Researcher: A helix-borne histidine stands out at this site, near a patch of leucines and a proline. The target is a UPF0033 domain-containing protein from Desulfuromonadia, and the binder is a nanobody, numbered sequentially rather than by an antibody scheme.

Target: MSSSQCKTIDLRGQICPSTLLTALREVNSLKMELKTGDCSLLFLSDNRNSVTHISDAVGSMGYQVTVVKEEDYYRIVVCRQG

Starting nanobody: QVQLVESGGGMVQPGGSLRLSCAASGFTGGEHILSWVRRAPGKGPEWVSTISSSGTLTSYADSVKGRFTISRDNAKNTLYLQMNSLKPEDTALYYCTALVISPEDDELKISFYWGQGTQVTVSS

Folding the sequences together gives this model.
């Protein structure tokens, strides 16, 4: 599993729909790097509802999304479609 | 241009029900993730509910779970919020929001829109 990231965006303390808007704009701004597989994009969120909608929306944009639950937050890893 | 117009607000007694609608226009394809956000007097915005573009994924703030139901009719470009078992603390101006993912040539555009709001007042 690759641990290389182009960027880490910390969304902790934010809620929908602000988190979702931010996540989608960041993914869109890095689409070339993500689609080529050069790196991945990492979001940190402490809001389960945000995680659910971010994962669904970014997946619909054609990316692979992996969510890992940490002790008190979630890591959302976005990378090229496999 | 995307426009969102809320309706269905009003005055009800505690325990009552209301159904809010949000008529959306100006969508030109793409995906639209829709949300309800409310603003009680003297308070900042509070997220209420979000529904995915397909309508299959919904989420709710803890304060409204089990009482409110979000839905959408994509053929009519209309968002709904069914509000049951209303409480005085649900009194607020309710806004429809749209997060729009639009294809433009060979890229995507991410846009965010608010409606003007519809007032819900719950009091005896």
């Amino acid at each position: 599993m690759s641990s290389s990231q182009c960027k880490t965006i910390d969304l902790r303390g934010q809620i929908c729909p602000s988190t979702l808007l931010t996540a989608l704009r960041e993914v869109n701004s890095l689409k070339m790097e993500l689609k080529t597989g050069d790196c991945s994009l990492l979001f940190l969120s402490d809001n389960r509802n945000s995680v659910t909608h971010i994962s669904d929306a970014v997946g619909s944009m054609g990316y692979q999304v992996t969510v890992v639950k940490e002790e008190d937050y979630y890591r959302i890893v976005v990378c090229r479609q496999g | 241009q995307v426009q969102l117009v809320e309706s269905g607000g009003g005055m009800v007694q505690p325990g009552g029900s209301l159904r809010l609608s949000c008529a959306a226009s100006g969508f030109t394809g793409g995906e639209h993730i829709l949300s309800w956000v409310r603003r009680a007097p003297g308070k900042g915005p509070e997220w209420v509910s979000t529904i995915s573009s397909s309508g299959t994924l919904t989420s709710y703030a803890d304060s409204v779970k089990g009482r409110f139901t979000i839905s959408r009719d994509n053929a009519k470009n209309t968002l709904y919020l069914q509000m049951n078992s209303l409480k005085p603390e649900d009194t607020a101006l309710y806004y429809c929001t749209a997060l729009v993912i639009s294809p433009e040539d060979d890229e995507l555009k991410i846009s965010f829109y608010w409606g003007q709001g519809t007032q819900v007042t719950v009091s005896s």

Modeller: Every structure here is computed, and every effect comes from comparing predicted interfaces, with nothing measured. Each design builds on the best design so far, and only improvements carry forward.

Researcher: Binder Ser59 touches target Asn49 and hydrogen-bonds to that histidine, His53. Binder Leu108 meets target Asn28 and Met61, and binder Phe112 covers target Pro17 and Leu21. Do S59Q, L108H and F112W together weaken or strengthen binding?

Modeller: They weaken predicted binding. The new residues keep the same partners, but the His53 hydrogen bond disappears, and binder Ile110 loses its hold on target Arg25. Either loss could matter.

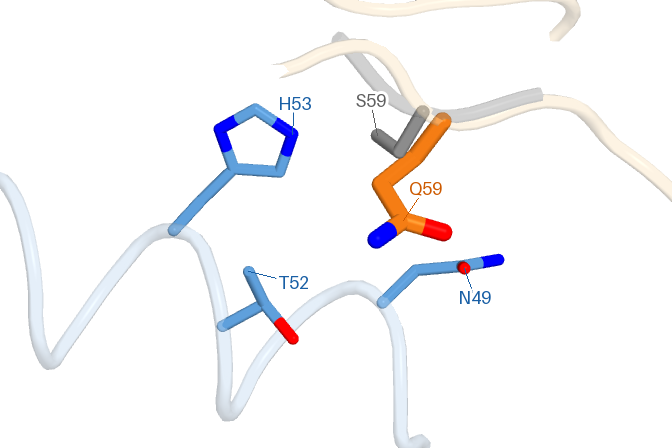
S59Q beside target Asn49, Thr52 and His53, with the old side chain gray, the new one orange and target residues blue. Each close-up shows one of several predicted models, with close polar atoms joined by dashes; the text counts only contacts that most of the models share.

Researcher: Binder Thr50, like Ser59, lies against target His53. With T50Y and S59L, does the nanobody bind less or more avidly?

Modeller: Far less avidly, the prediction suggests, and no reliable complex emerges. Two larger side chains may crowd the histidine, and leucine cannot replace serine's hydrogen bond.

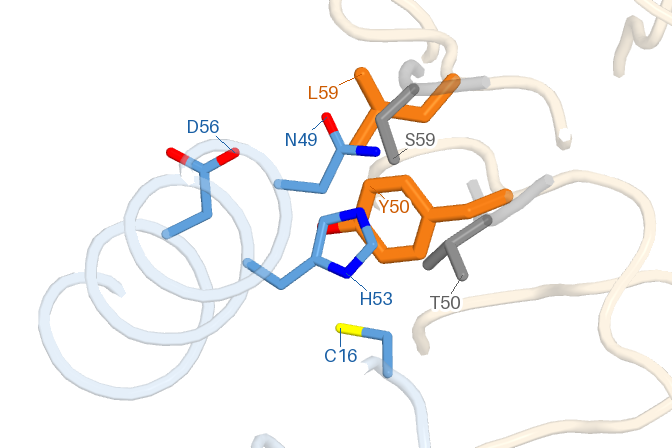
T50Y and S59L with target Cys16, Asn49, His53 and Asp56.

Researcher: Binder Leu99, in CDR3, nestles against target Leu20, Leu21 and Leu24. How does L99E fare?

Modeller: Far worse in the model, with no dependable placement. Burying a charge among three leucines is probably costly.

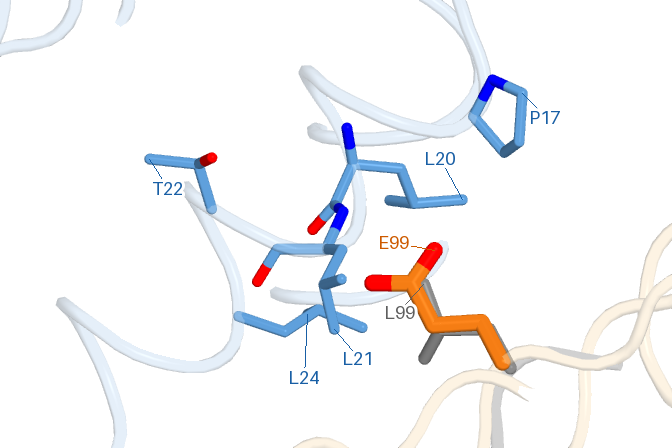
L99E overlaid on the earlier pose, near target Leu20, Leu21 and Leu24.

Researcher: Does S59E alone, replacing the serine beside target Asn49 and His53, weaken or strengthen binding?

Modeller: It is predicted to weaken it greatly, leaving the pose uncertain. Glutamate can accept hydrogen bonds, but may be too long or too hard to strip of water here.

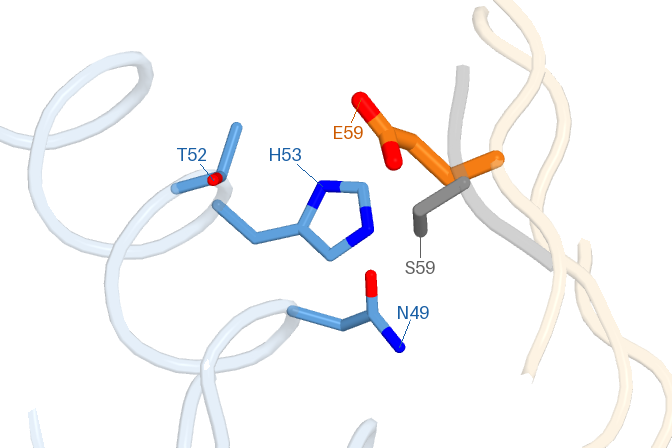
S59E with target Asn49, Thr52 and His53.

Researcher: In the binder's CDR2, Thr50 meets target His53, while Leu57 spans target Thr52, His53 and Asp56. Is binding less or more avid with T50V and L57F?

Modeller: Much less avid, as computed, with no trustworthy contacts to inspect. The lost hydroxyl, the bulky ring or both could be responsible.

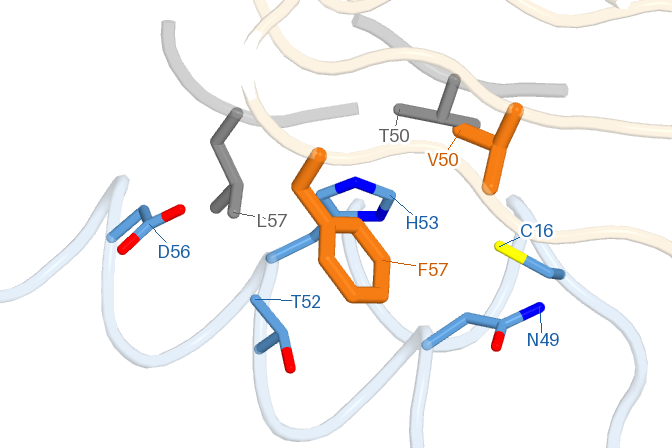
T50V and L57F with target Thr52, His53 and Asp56.

Researcher: Binder Ile51 only grazes target His53. How does I51Q compare with the best design so far?

Modeller: It fares far worse in prediction, without a settled pose. So faint a contact doesn't explain that; perhaps isoleucine supports the nanobody's own fold beneath CDR2.

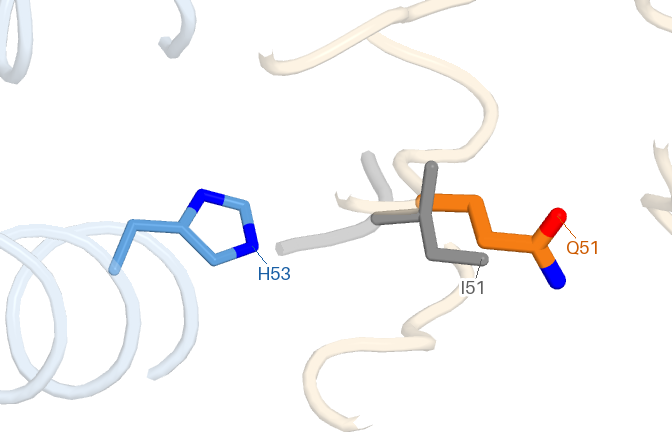
I51Q with target His53.

Researcher: Does T50I by itself, at the threonine against target His53, weaken or strengthen binding?

Modeller: It weakens modelled binding. Isoleucine still touches the histidine, but binder Ile110 loses its backbone hydrogen bond to target Arg25. Threonine's small size or its hydroxyl may help seat the whole interface.

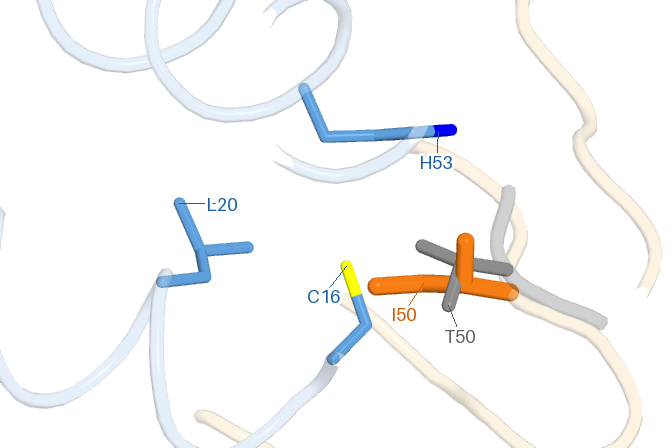
T50I with target Cys16, Leu20 and His53.

Researcher: Binder Ile33 rests on target Leu20, binder Ser35 skims target Pro17, and binder Leu57 lies along the target's His53 helix. Do I33V, S35R and L57Q make binding less or more avid?

Modeller: Far less avid, by prediction, and the arrangement is unresolved. Arginine may not fit, and the other changes give up hydrophobic surface, but their effects cannot be separated.

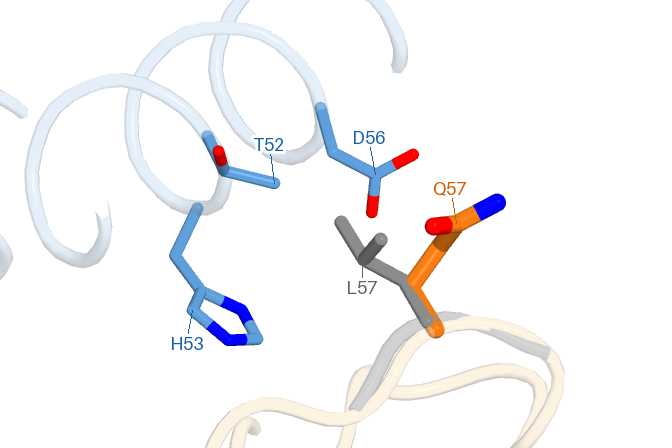
L57Q overlaid on the earlier pose, near target Thr52, His53 and Asp56.

Researcher: Binder Glu31 brushes target Ser60, and binder Ser52 just reaches target His53 and Asp56. Binder Ile110 lies across target Leu24, Arg25 and Asn28. How do E31V, S52K and I110N fare?

Modeller: Far worse, with no convincing modelled complex. Losing isoleucine's nonpolar packing is a plausible cause, though the long, charged lysine or the valine could contribute.

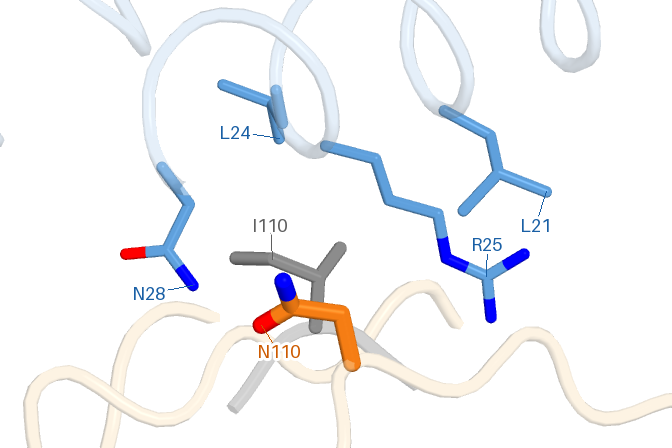
I110N overlaid on the earlier pose, near target Leu21, Leu24, Arg25 and Asn28.

Researcher: Binder Glu107 has only a glancing contact with target Lys31. Does E107G weaken or strengthen binding?

Modeller: It strengthens predicted binding and replaces the starting sequence as the best design so far. Glycine hardly meets the lysine either, so contacts offer no explanation. Its flexibility might let CDR3 settle more comfortably.

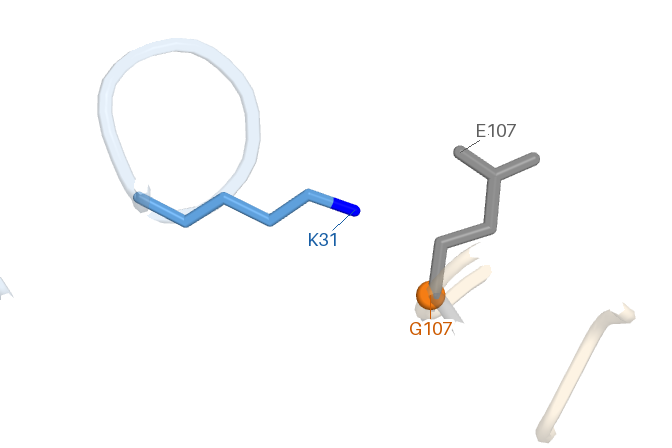
E107G with target Lys31.

Researcher: Binder Leu108, Ile110 and Phe112 follow the target helix from Asn28 back to Pro17. With L108T, I110Q and F112W, is binding less or more avid?

Modeller: It is expected to be much less avid, and the binder has no clear position. Two polar replacements and a larger ring may spoil a mostly hydrophobic strip.

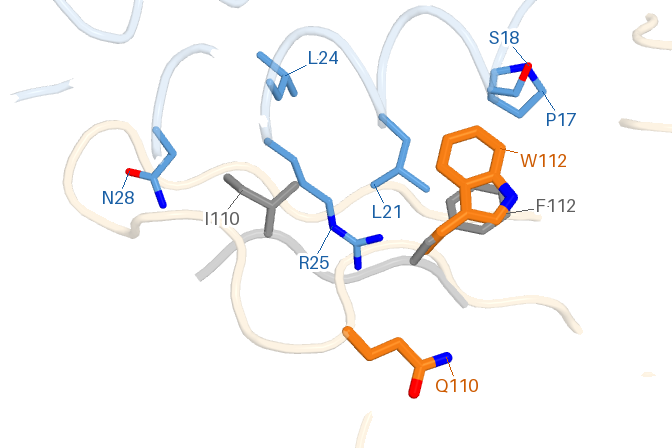
I110Q and F112W overlaid on the earlier pose, near target Pro17, Leu21, Leu24 and Arg25.

Researcher: How do T50E, S59N and F112A fare? They replace two partners of target His53 and the ring over target Pro17 and Leu21.

Modeller: Far worse computationally, with no credible docking. Disturbing the histidine's small polar partners would fit the earlier losses, although no change is isolated here.

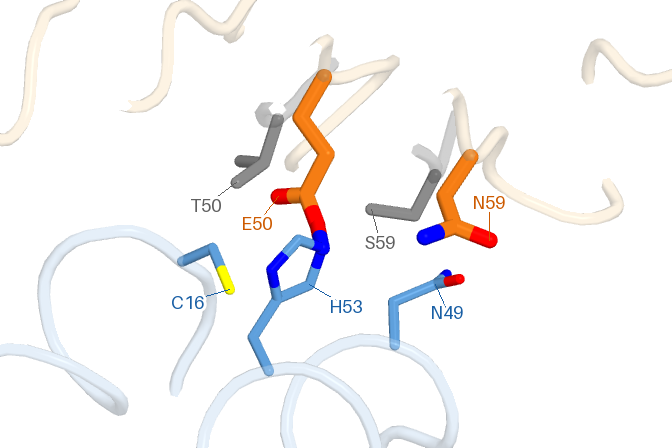
T50E and S59N with target Cys16, Asn49 and His53.

Researcher: Binder Leu108 leans on target Met61, and its backbone hydrogen-bonds to target Asn28. Does L108Y weaken or strengthen binding?

Modeller: It strengthens binding in the prediction and is kept. Tyrosine preserves both contacts and adds a hydrogen bond to the backbone of target Met61. A longer side chain with a polar tip seems to suit this spot.

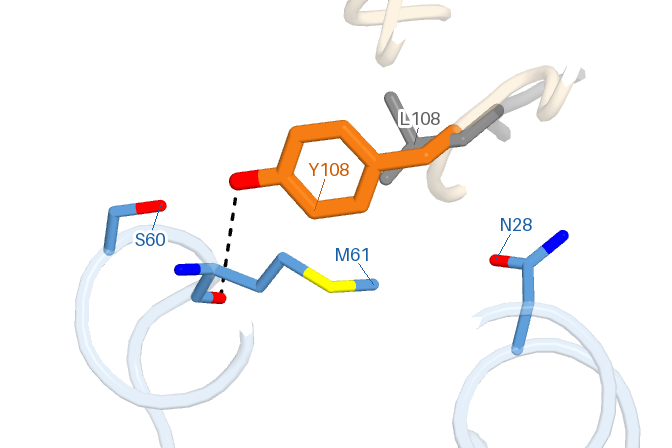
L108Y with target Asn28, Ser60 and Met61.

Researcher: Binder Ser102 makes no consistent contact with the target. Does the S102E design bind less or more avidly?

Modeller: About equally avidly, as modelled, so it isn't adopted. Glutamate finds no lasting partner either, which probably explains the indifference.

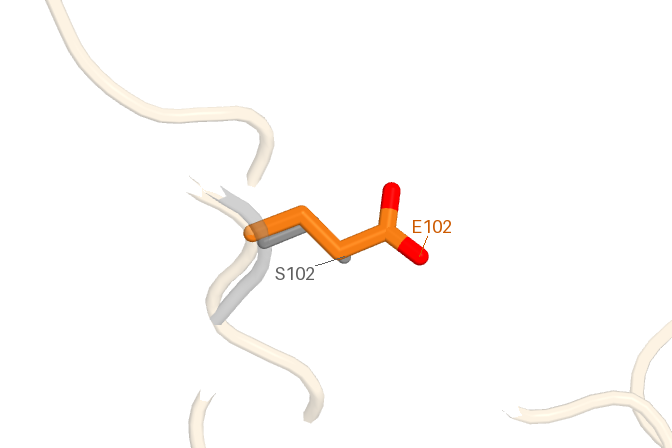
S102E, with no target residue near enough to draw.

Researcher: Binder Glu31 scarcely reaches target Ser60, while binder Leu99 sits on the three target leucines. How do E31M and L99I fare?

Modeller: Better in the model, and both carry forward. Methionine now packs against target Ser60. Isoleucine keeps target Leu20 and Leu21 but releases Leu24, and binder Tyr108 loses its hydrogen bond to target Met61. The new packing may outweigh those losses, though either change could supply the gain.

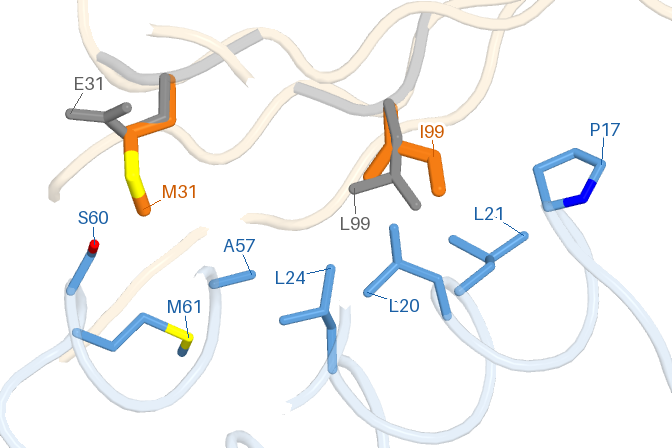
E31M and L99I with target Leu20, Leu21, Leu24, Ala57 and Ser60.

Researcher: Binder Ile101 contacts target Leu24, binder Ser102 has no regular partner, and binder Phe112 covers target Pro17 and Leu21. Do I101V, S102E and F112Q weaken or strengthen binding?

Modeller: They strengthen computed binding, and all three stay. Valine only grazes target Leu24, glutamate remains unengaged, and glutamine retains just target Leu21. However, binder Met31 gains target Ala57, and binder Tyr108 recovers its bond to target Met61. Less bulk in CDR3 may let the neighbouring contacts close up.

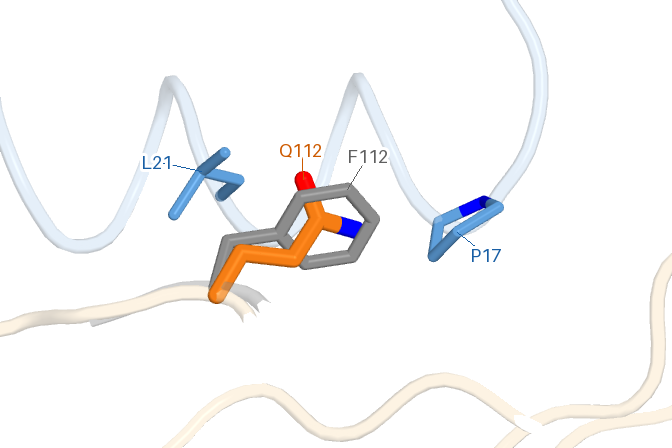
F112Q with target Pro17 and Leu21.

Researcher: Binder Ser35 now sits against target Pro17. Is binding less or more avid with S35V?

Modeller: About equally avid by prediction, so serine stays. Valine touches the same proline, suggesting that either small side chain serves.

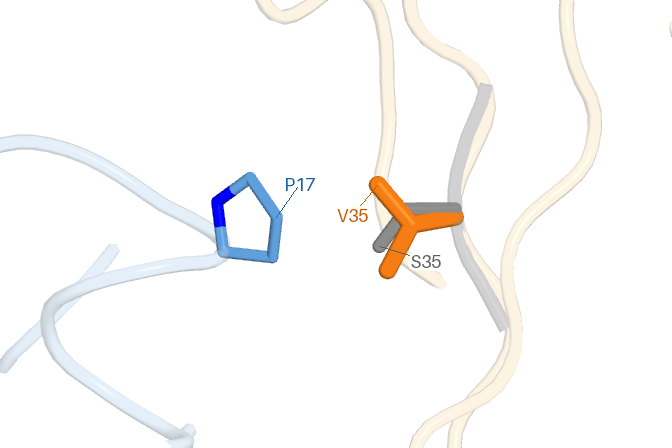
S35V with target Pro17.

Researcher: Binder Met31 covers target Ala57 and Ser60, and binder Thr50 still meets target His53. How do M31F and T50L fare?

Modeller: Worse in prediction, so neither is kept. Phenylalanine adds contact with target Met61 and leucine still meets His53, but binder Leu57 loses that histidine. Crowding at position 50 would echo T50I, though the ring may share the blame.

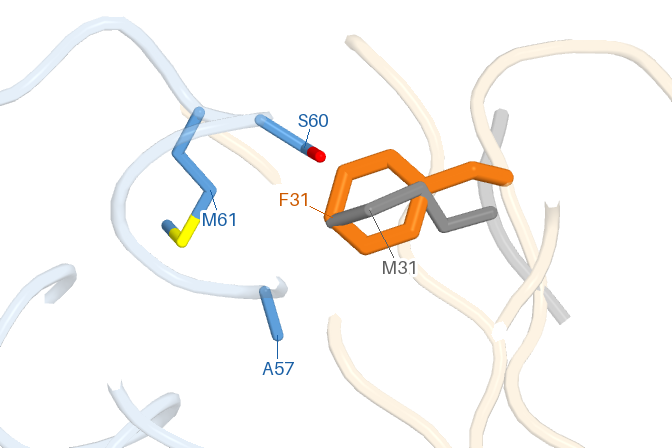
M31F with target Ala57, Ser60 and Met61.

Researcher: Binder Tyr108 hydrogen-bonds to target Asn28 and Met61 and rests on the latter. Does Y108Q weaken or strengthen binding?

Modeller: Neither; predicted binding is about steady, and tyrosine stays. Glutamine loses the hydrogen bond to target Met61, keeps the other contacts and adds packing against target Asn28, which may compensate.

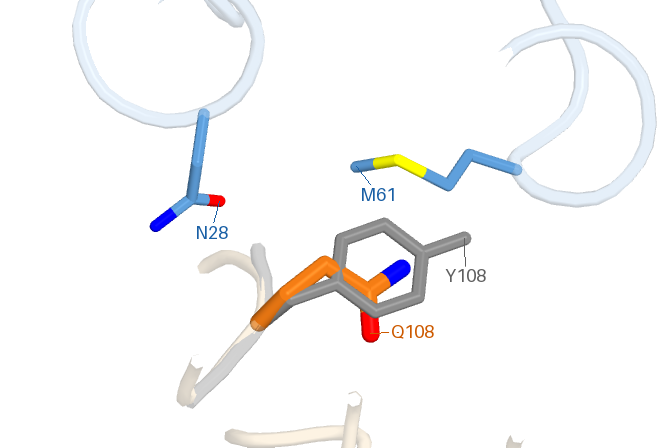
Y108Q with target Asn28 and Met61.

Researcher: Which design is best overall?

Modeller: The one carrying E31M, L99I, I101V, S102E, E107G, L108Y and F112Q. It is predicted to bind far better than the start, with a confidently modelled interface.

Its sequence is: QVQLVESGGGMVQPGGSLRLSCAASGFTGGMHILSWVRRAPGKGPEWVSTISSSGTLTSYADSVKGRFTISRDNAKNTLYLQMNSLKPEDTALYYCTAIVVEPEDDGYKISQYWGQGTQVTVSS

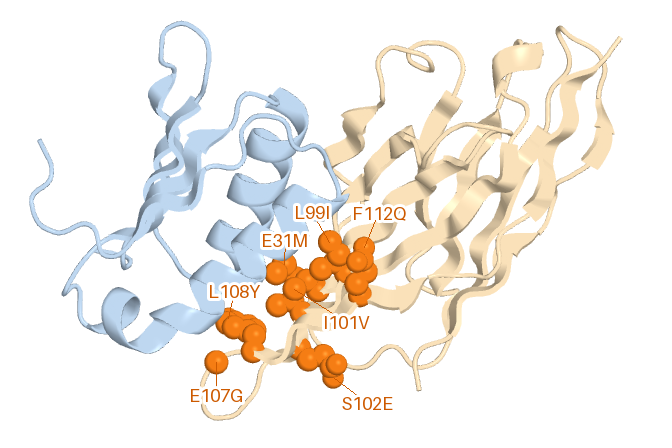
The whole final complex, with the target pale blue, the binder pale orange and side chains that differ from the start as orange spheres.

Researcher: What does this target want from a binder?

Modeller: Around target His53, the predictions favor the binder's small, hydroxyl-bearing Thr50 and Ser59, with Leu57 alongside. On the target's leucine patch, they favor aliphatic side chains: binder Ile33, Ile110 and isoleucine or leucine at 99. The evidence for positions 33, 57 and 110 comes only from contacts and combined changes. Nearby, binder Val37 and a small residue at 35 meet target Pro17, while binder Trp47 covers target Cys16 and Asn49.

Elsewhere on the binder, they favor glycine at 107 and tyrosine or glutamine at 108, with the backbone at 108 and 110 hydrogen-bonded to target Asn28 and Arg25. Binder Met31, over target Ala57 and Ser60, and the smaller binder Val101 and Gln112 belong to favorable combinations.

They argue against glutamate at binder positions 59 or 99, extra bulk at 50, and glutamine in place of binder Ile51, even though that residue hardly reaches the target.